# Nanobody substitutions against an Erythrobacter gamma-glutamylcyclotransferase

Target, a gamma-glutamylcyclotransferase (possibly one domain of it) from an unclassified Erythrobacter: MRLFLYGVLLGDIAQGAARRLADKIDDGFPAVATGRLYVVEDAEGPFPAFVPDPAAGPVRGMVHEVEPQVMATIDIFERAGEDYDRRSIPLYAPDGTAIPAGAYCWRGPVEGLERIEHGDFARWLDESGRRPYGA

Starting binder, a 116-residue nanobody: QVQLVESGGGLVQPRGSLRLSCAASGFFFSIFNQSWYRQAPGKEREMVSTIRSSDGGTNYSDSVKGRFTISRDNAKNTVYLHMNSLKPEDTAVYYCNAGYNSGGPWGQGTQVTVSS

Predicted complex (target, then binder):
């Protein structure tokens, strides 16, 4: 199953439990989704919330082919069905090719959340000096 | 499919001992902290013990400290709870849990009954 990751499980971001899980995910390729990206504050650190929106700008991430046991583990890590819904969305590869993949789409309110206007969580961490959720 | 299966419960006399097991399948159990919870009739589910995924460090509720021991075998995808010096107050359905905080998957539970 193809999965788009844009947050704490990205290979260049992942730490702690996220790192151990990311190490079970095969190499992927860069892609962008279309939508809005927000920062969710938590006692364990910030994590991003993606809201699909075809009228909004790019949200940067990676696409992976994920085996069933790994997918089930990621669903548990992401609290699928509670904080996020995993939905099929269109992605765009660097060559412009449209690729459908699953993505964790935020179910919660966005009022009062900081928006990452450029759509790049890794860049936002560098700019803010923040450590990601679970670090 | 994701599954957690508790076993080892039963009827035991006060001051007796039991060992509970929780076997996981369909996901990588060792990624997460592994915990035992219990729920007595008419009470809220409460944490009993946790073993940290990062370093194997353990934590226990005050009511079970010194009597219960959590351990794990990551190769078998299994977590254990060794219960000694059992009291009637330990009577409950015991659940194992994996996942992030209290939101991960739950098993069906195993009944522990300490006779009075």
């Amino acid at each position: 199953m193809r999965l788009f990751l844009y947050g704490v499980l990205l290979g260049d971001i992942a730490q702690g439990a996220a790192r151990r899980l990311a190490d079970k995910i095969d190499d992927g390729f860069p892609a962008v989704a279309t939508g809005r990206l927000y920062v969710v504050e938590d006692a364990e650190g910030p994590f991003p919330a993606f809201v699909p929106d075809p009228a909004a700008g790019p949200v940067r991430g990676m696409v992976h082919e994920v085996e069933p046991q790994v997918m089930a583990t990621i669903d548990i890590f992401e609290r699928a069905g509670e904080d996020y819904d995993r939905r099929s969305i269109p992605l765009y590869a660097p060559d412009g090719t449209a690729i459908p993949a699953g993505a964790y789409c935020w179910r919660g309110p966005v009022e009062g959340l900081e928006r990452i206007e450029h759509g790049d969580f890794a860049r936002w961490l560098d700019e803010s000096g923040r450590r990601p959720y679970g670090a | 499919q994701v599954q957690l299966v508790e076993s080892g419960g039963g009827l035991v006399q006060p001051r007796g001992s039991l060992r509970l097991s929780c076997a996981a399948s369909g996901f990588f159990f060792s990624i997460f902290n592994q915990s035992w919870y219990r729920q007595a009739p008419g009470k809220e589910r409460e944490m009993v013990s946790t073993i940290r995924s990062s370093d194997g460090g353990t934590n226990y509720s005050d009511s079970v400290k010194g009597r219960f021991t959590i351990s794990r075998d990551n190769a078998k995808n299994t977590v254990y709870l060794h219960m000694n010096s059992l009291k009637p107050e330990d009577t409950a359905v015991y659940y194992c849990n994996a996942g992030y905080n209290s939101g991960g998957p739950w098993g069906q539970g195993t009944q522990v009954t300490v006779s009075s």

The site is a helical face of the target, including Arg20, Leu21, Lys24, Gln69, Val70, Ala72, Thr73, Ile76 and Phe77, beside a loop bearing Arg79 and Glu82. The nanobody meets it with Phe27, Phe28, Ile31 and Phe32 of CDR1, Ser53 of CDR2, Tyr100 and Pro105 of CDR3, and framework Val2. Numbering is sequential along each chain.

All structures and binding outcomes here come from computation, not experiment. Each round makes substitutions in the incumbent, the best design so far, and is compared with it.

## Round 1: F28R + N101Y

F28R + N101Y — predicted call: far worse. Binder Phe28 lies against target Lys24, Gln69, Val70 and Thr73, with a backbone hydrogen bond to Thr73, while Asn101 has no stable contact. The variant finds no reliable binding geometry. Replacing a ring with a positive charge beside target Lys24 is a plausible cause, but the two substitutions cannot be separated.

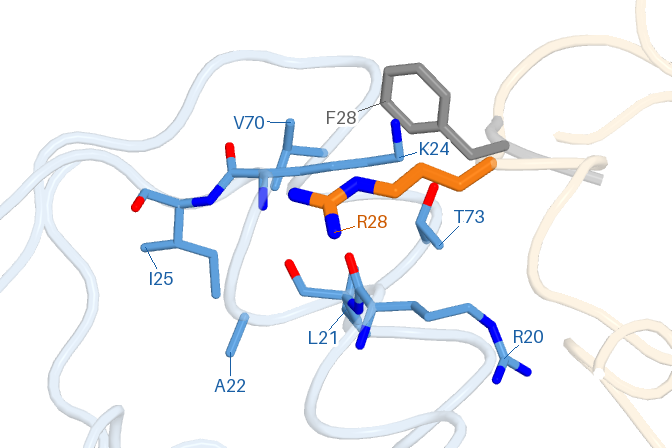
F28R overlaid on the earlier pose, with the old side chain gray, the new one orange, and target residues including Lys24, Val70 and Thr73 blue. Only one of the repeated predictions is pictured each time, with dashes for its possible hydrogen bonds; only those that persist from model to model count as bonds in the text.

## Round 2: I31T + Y100L

Annotation for I31T + Y100L: probably a worse binder. Binder Ile31 touches target Arg20, Leu21, Lys24 and Thr73, and its backbone hydrogen-bonds to Arg20. The smaller, more polar threonine keeps only Thr73. Leu100 still meets target Phe77, as the tyrosine does. The contacts point toward position 31, although neither substitution is tested alone.

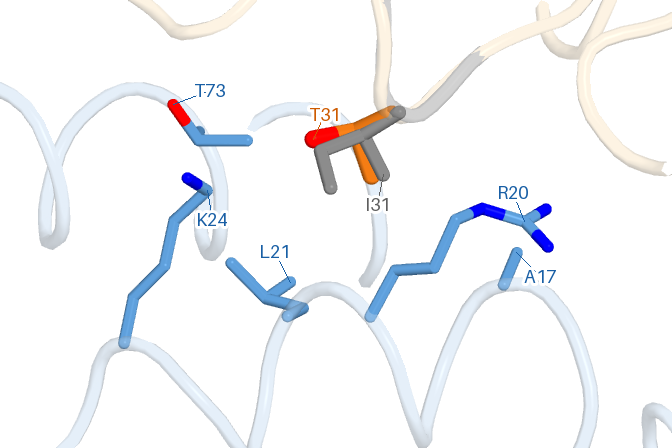
I31T with target Arg20, Leu21, Lys24 and Thr73.

## Round 3: F28Y

The modeled complex suggests that F28Y, versus the incumbent, leaves binding about unchanged. Tyrosine keeps all four of Phe28's target neighbors and the backbone hydrogen bond to Thr73. The ring appears to do the work, with room for a hydroxyl but no benefit from it. Phe28 stays.

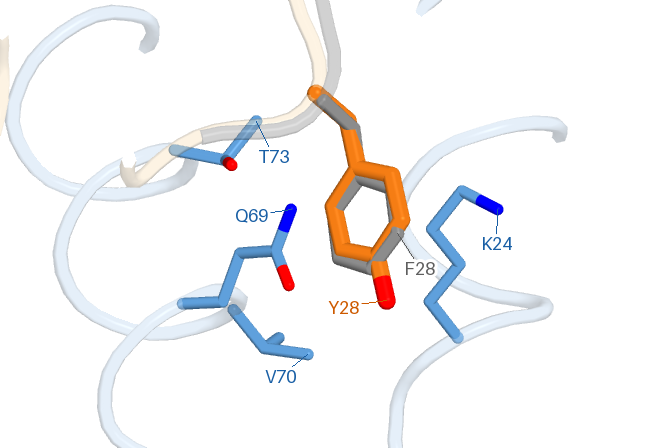
F28Y with target Lys24, Gln69, Val70 and Thr73.

## Round 4: G103V

For G103V, the predicted shift in binding is essentially none. Gly103 in CDR3 only grazes target Arg79 and Glu82, whereas valine rests against Arg79. A small nonpolar contact with this charged loop seems to be worth little, and glycine is retained.

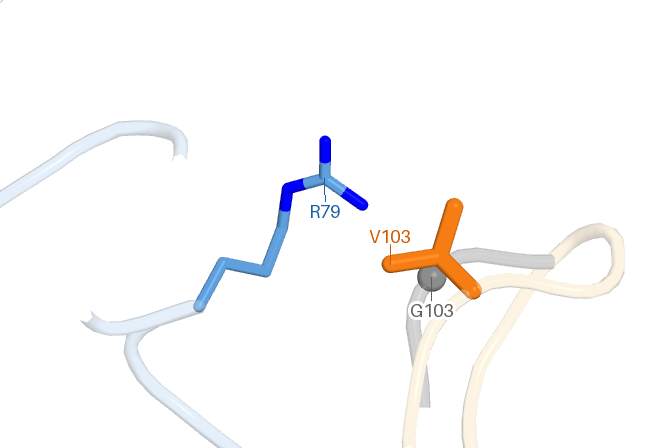
G103V with target Arg79.

## Round 5: F32W

F32W is predicted to strongly disfavor complex formation. Binder Phe32 sits against target Thr73, Ile76 and Phe77, a largely hydrophobic patch. With tryptophan, the model cannot place the nanobody with confidence. The larger indole may not fit the space that a phenyl ring fills.

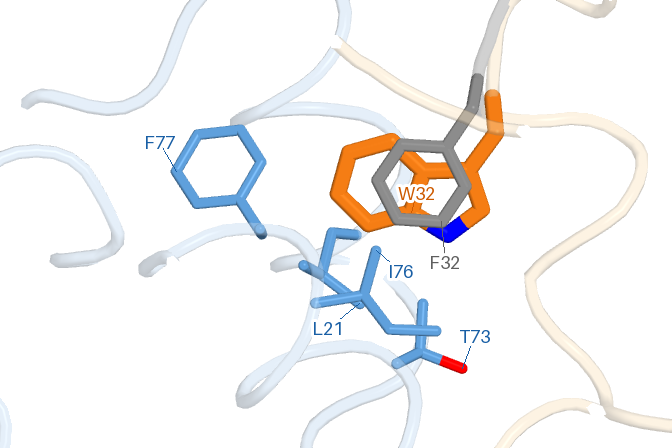
F32W overlaid on the earlier pose, with target Leu21, Thr73, Ile76 and Phe77.

## Round 6: F32I + P105W

In the computed complex, F32I + P105W binds about as favorably as the incumbent. Ile32 preserves the contacts with target Thr73, Ile76 and Phe77, while Trp105 gives up proline's contact with Ile76. Binder Val2 also leaves Ile76.

The backbone hydrogen bond to target Arg20 passes from binder Ile31 to Ser30, and binder Tyr100 gains packing and a backbone hydrogen bond with target Arg79. Gains and losses may cancel, so isoleucine is not shown to be neutral alone. Neither substitution is kept.

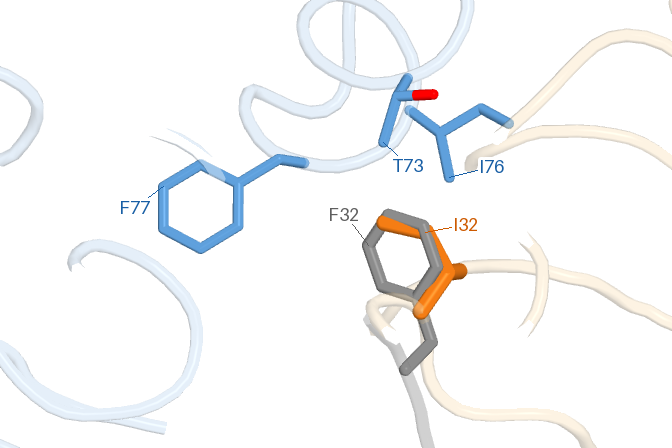
F32I with target Thr73, Ile76 and Phe77.

## Round 7: P105Y

P105Y — predicted call: no real difference. Tyrosine takes over proline's contact with target Ile76, while binder Val2 loses its own. Extra aromatic bulk at this end of CDR3 seems to bring no net gain, so Pro105 remains.

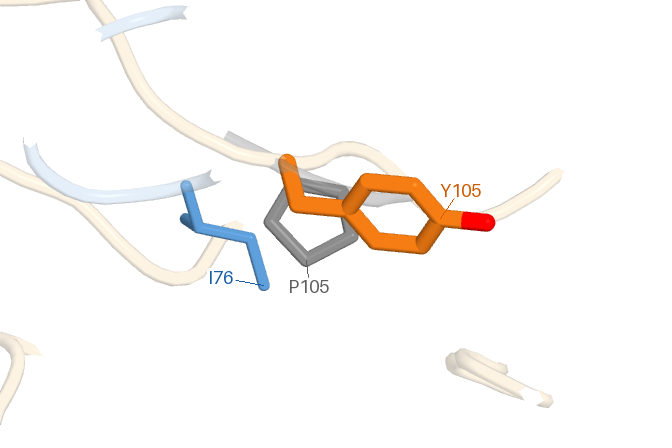
P105Y with target Ile76.

## Round 8: N101P

Annotation for N101P: probably a better binder. Neither asparagine nor proline makes a lasting target contact here, but the neighboring binder Tyr100 now lies against target Arg79. Proline restricts the backbone and may hold CDR3 in a shape that presents Tyr100 well. That contact also appears in round 6 without a net gain, so it may not be the whole explanation. N101P becomes the incumbent.

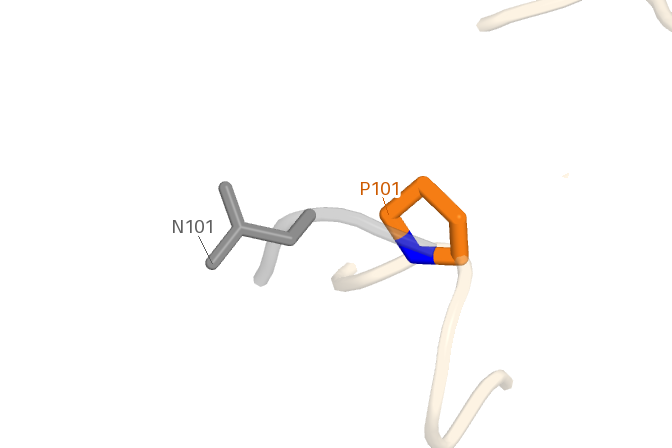
N101P, with the old binder overlaid on the new pose and no target residue near enough to draw.

## Round 9: F32Y

The modeled complex suggests that F32Y greatly loosens binding relative to the incumbent. Phe32's packing against target Thr73, Ile76 and Phe77 gives way to an uncertain placement of the whole binder. The added hydroxyl may be crowded, or buried without a hydrogen-bond partner. Crowding would also fit the tryptophan result.

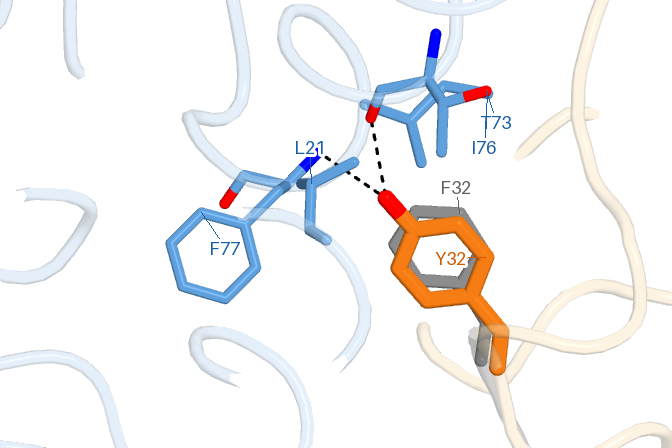
F32Y with target Leu21, Thr73, Ile76 and Phe77.

## Round 10: F27G

For F27G, the predicted direction of binding is sharply downward. Binder Phe27 covers target Ala72, Thr73 and Ile76, and its backbone hydrogen-bonds to Gln69. The glycine variant has no dependable docked arrangement. Removing the ring strips away hydrophobic surface and probably makes CDR1 more flexible too.

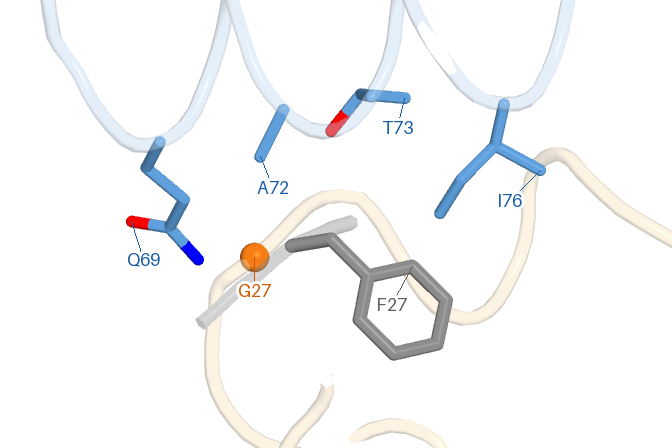
F27G overlaid on the earlier pose, with target Gln69, Ala72, Thr73 and Ile76.

## Round 11: S54E + G103S

S54E + G103S likely favors complex formation in the model. Position 54 in CDR2 only brushes target Arg20, before and after. In the incumbent, binder Gly103 makes a backbone hydrogen bond to target Glu82, which serine trades for a packing contact.

Glutamate near an arginine could be electrostatically helpful, but no salt bridge forms. The contacts do not clearly explain the gain or assign it to either substitution. Both join Pro101 in the new incumbent.

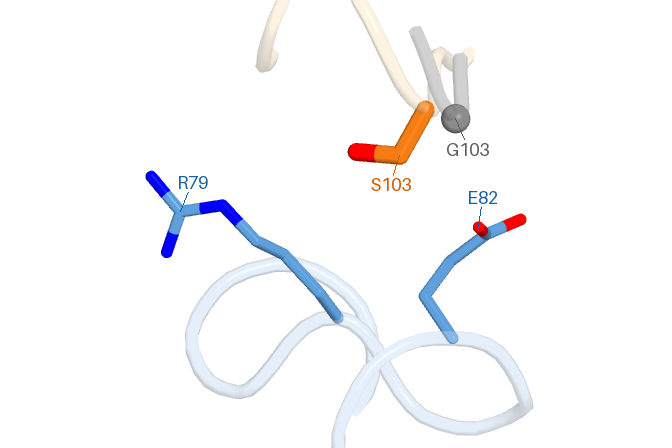
G103S with target Arg79 and Glu82.

## Round 12: S53T

In the computed complex, the S53T variant binds about as well as the incumbent. Binder Ser53 hydrogen-bonds to target Arg20, whereas threonine simply leans against it. Either the new packing compensates or the hydrogen bond contributes little. Serine stays.

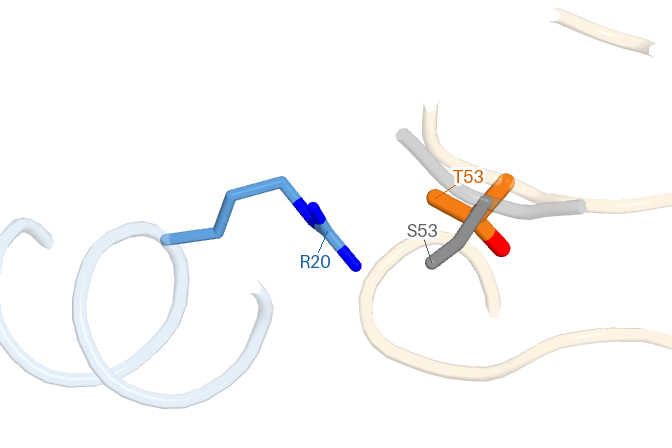
S53T with target Arg20.

## Round 13: S30E

S30E — predicted call: better. Ser30 in CDR1 makes only glancing contact with target Arg20. The longer, negatively charged glutamate reaches target Lys24 and forms a salt bridge. This charge pair, at the edge of the hydrophobic contacts, is the likely source of the gain. Glu30 is carried forward.

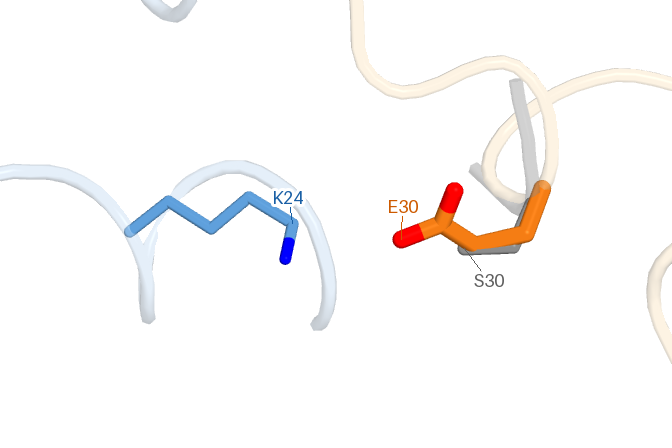
S30E with target Lys24.

## Round 14: F32L + S103N

Annotation for F32L + S103N: probably a much worse binder. Leu32 keeps target Thr73 and Ile76 but loses Phe77, and position 103 switches from target Glu82 to Arg79. Binder Glu54 gains a contact with target Gly16 and a salt bridge with Arg20. However, the bridge from binder Glu30 to target Lys24 breaks, and binder Val2 and Tyr100 both leave target Ile76.

Isoleucine at 32 retains Phe77 in round 6, so side-chain shape may matter more than aromaticity. Asn103 could also be responsible for the decline.

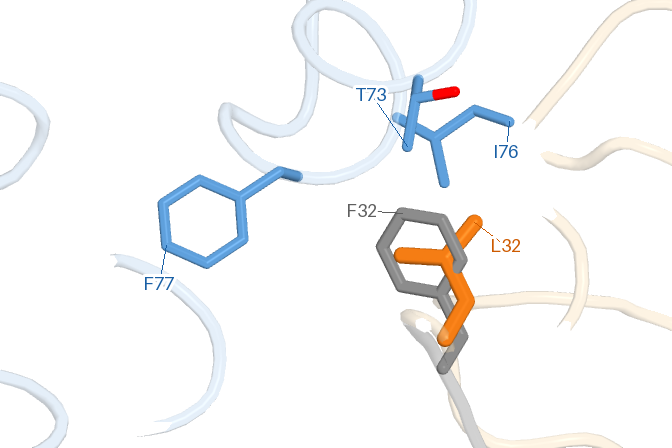
F32L with target Thr73, Ile76 and Phe77.

## Round 15: G26V + S103T

The modeled complex suggests that G26V + S103T greatly weakens binding compared with the incumbent. Binder Gly26 just skims target Gln69 and Ala72, and Ser103 rests on target Glu82. The variant yields no trustworthy placement. Valine at 26 could distort the backbone leading into Phe27. Position 103 tolerates valine, similar in shape to threonine, in an earlier background, which casts suspicion on G26V without proving it.

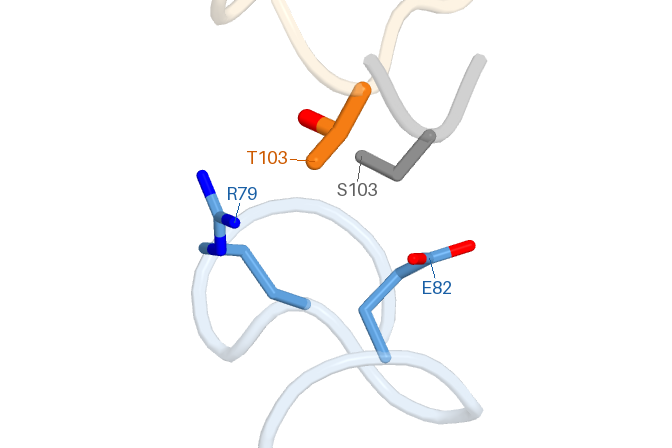
S103T with target Arg79 and Glu82.

## The resulting design

The best design is the incumbent from round 13: QVQLVESGGGLVQPRGSLRLSCAASGFFFEIFNQSWYRQAPGKEREMVSTIRSEDGGTNYSDSVKGRFTISRDNAKNTVYLHMNSLKPEDTAVYYCNAGYPSSGPWGQGTQVTVSS

It carries S30E + S54E + N101P + G103S. It is predicted to bind far better than the starting nanobody, and its interface is modeled with confidence.

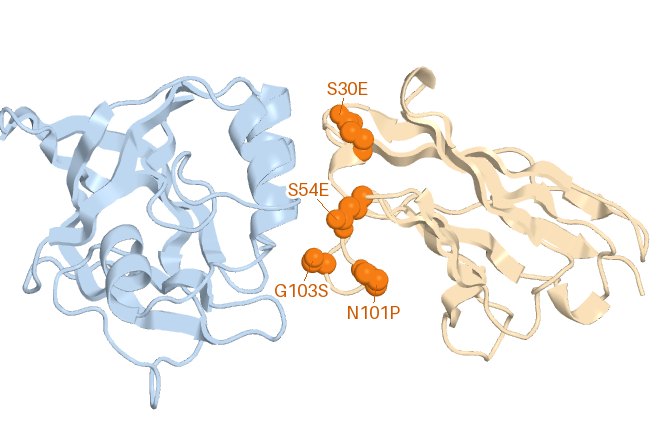
The whole final complex, with the target pale blue, the binder pale orange and the side chains that differ from the start as orange spheres.

## What this target wants

The predictions favor a hydrophobic CDR1 against the target's helices around Thr73, Ile76 and Phe77. That means phenylalanine at binder position 27, phenylalanine or tyrosine at 28, and isoleucine at 31, though the evidence for 31 comes from a paired substitution. Position 32 appears to need a nonpolar side chain that reaches target Phe77 without extra bulk, with phenylalanine the best supported.

At the rim, the predictions favor glutamate at binder position 30, opposite target Lys24, and accept serine or threonine at 53, beside target Arg20. In CDR3 they favor proline at 101, next to a Tyr100 that spans target Ile76, Phe77 and Arg79. Glu54 and Ser103 are supported only as a pair.

The clearest changes to avoid are glycine at binder position 27 and tryptophan or tyrosine at 32. Arginine at 28, valine at 26, threonine at 31 and leucine at 32 are suspect, but each is seen only with a second substitution. Aromatic bulk at 105 brings no predicted benefit.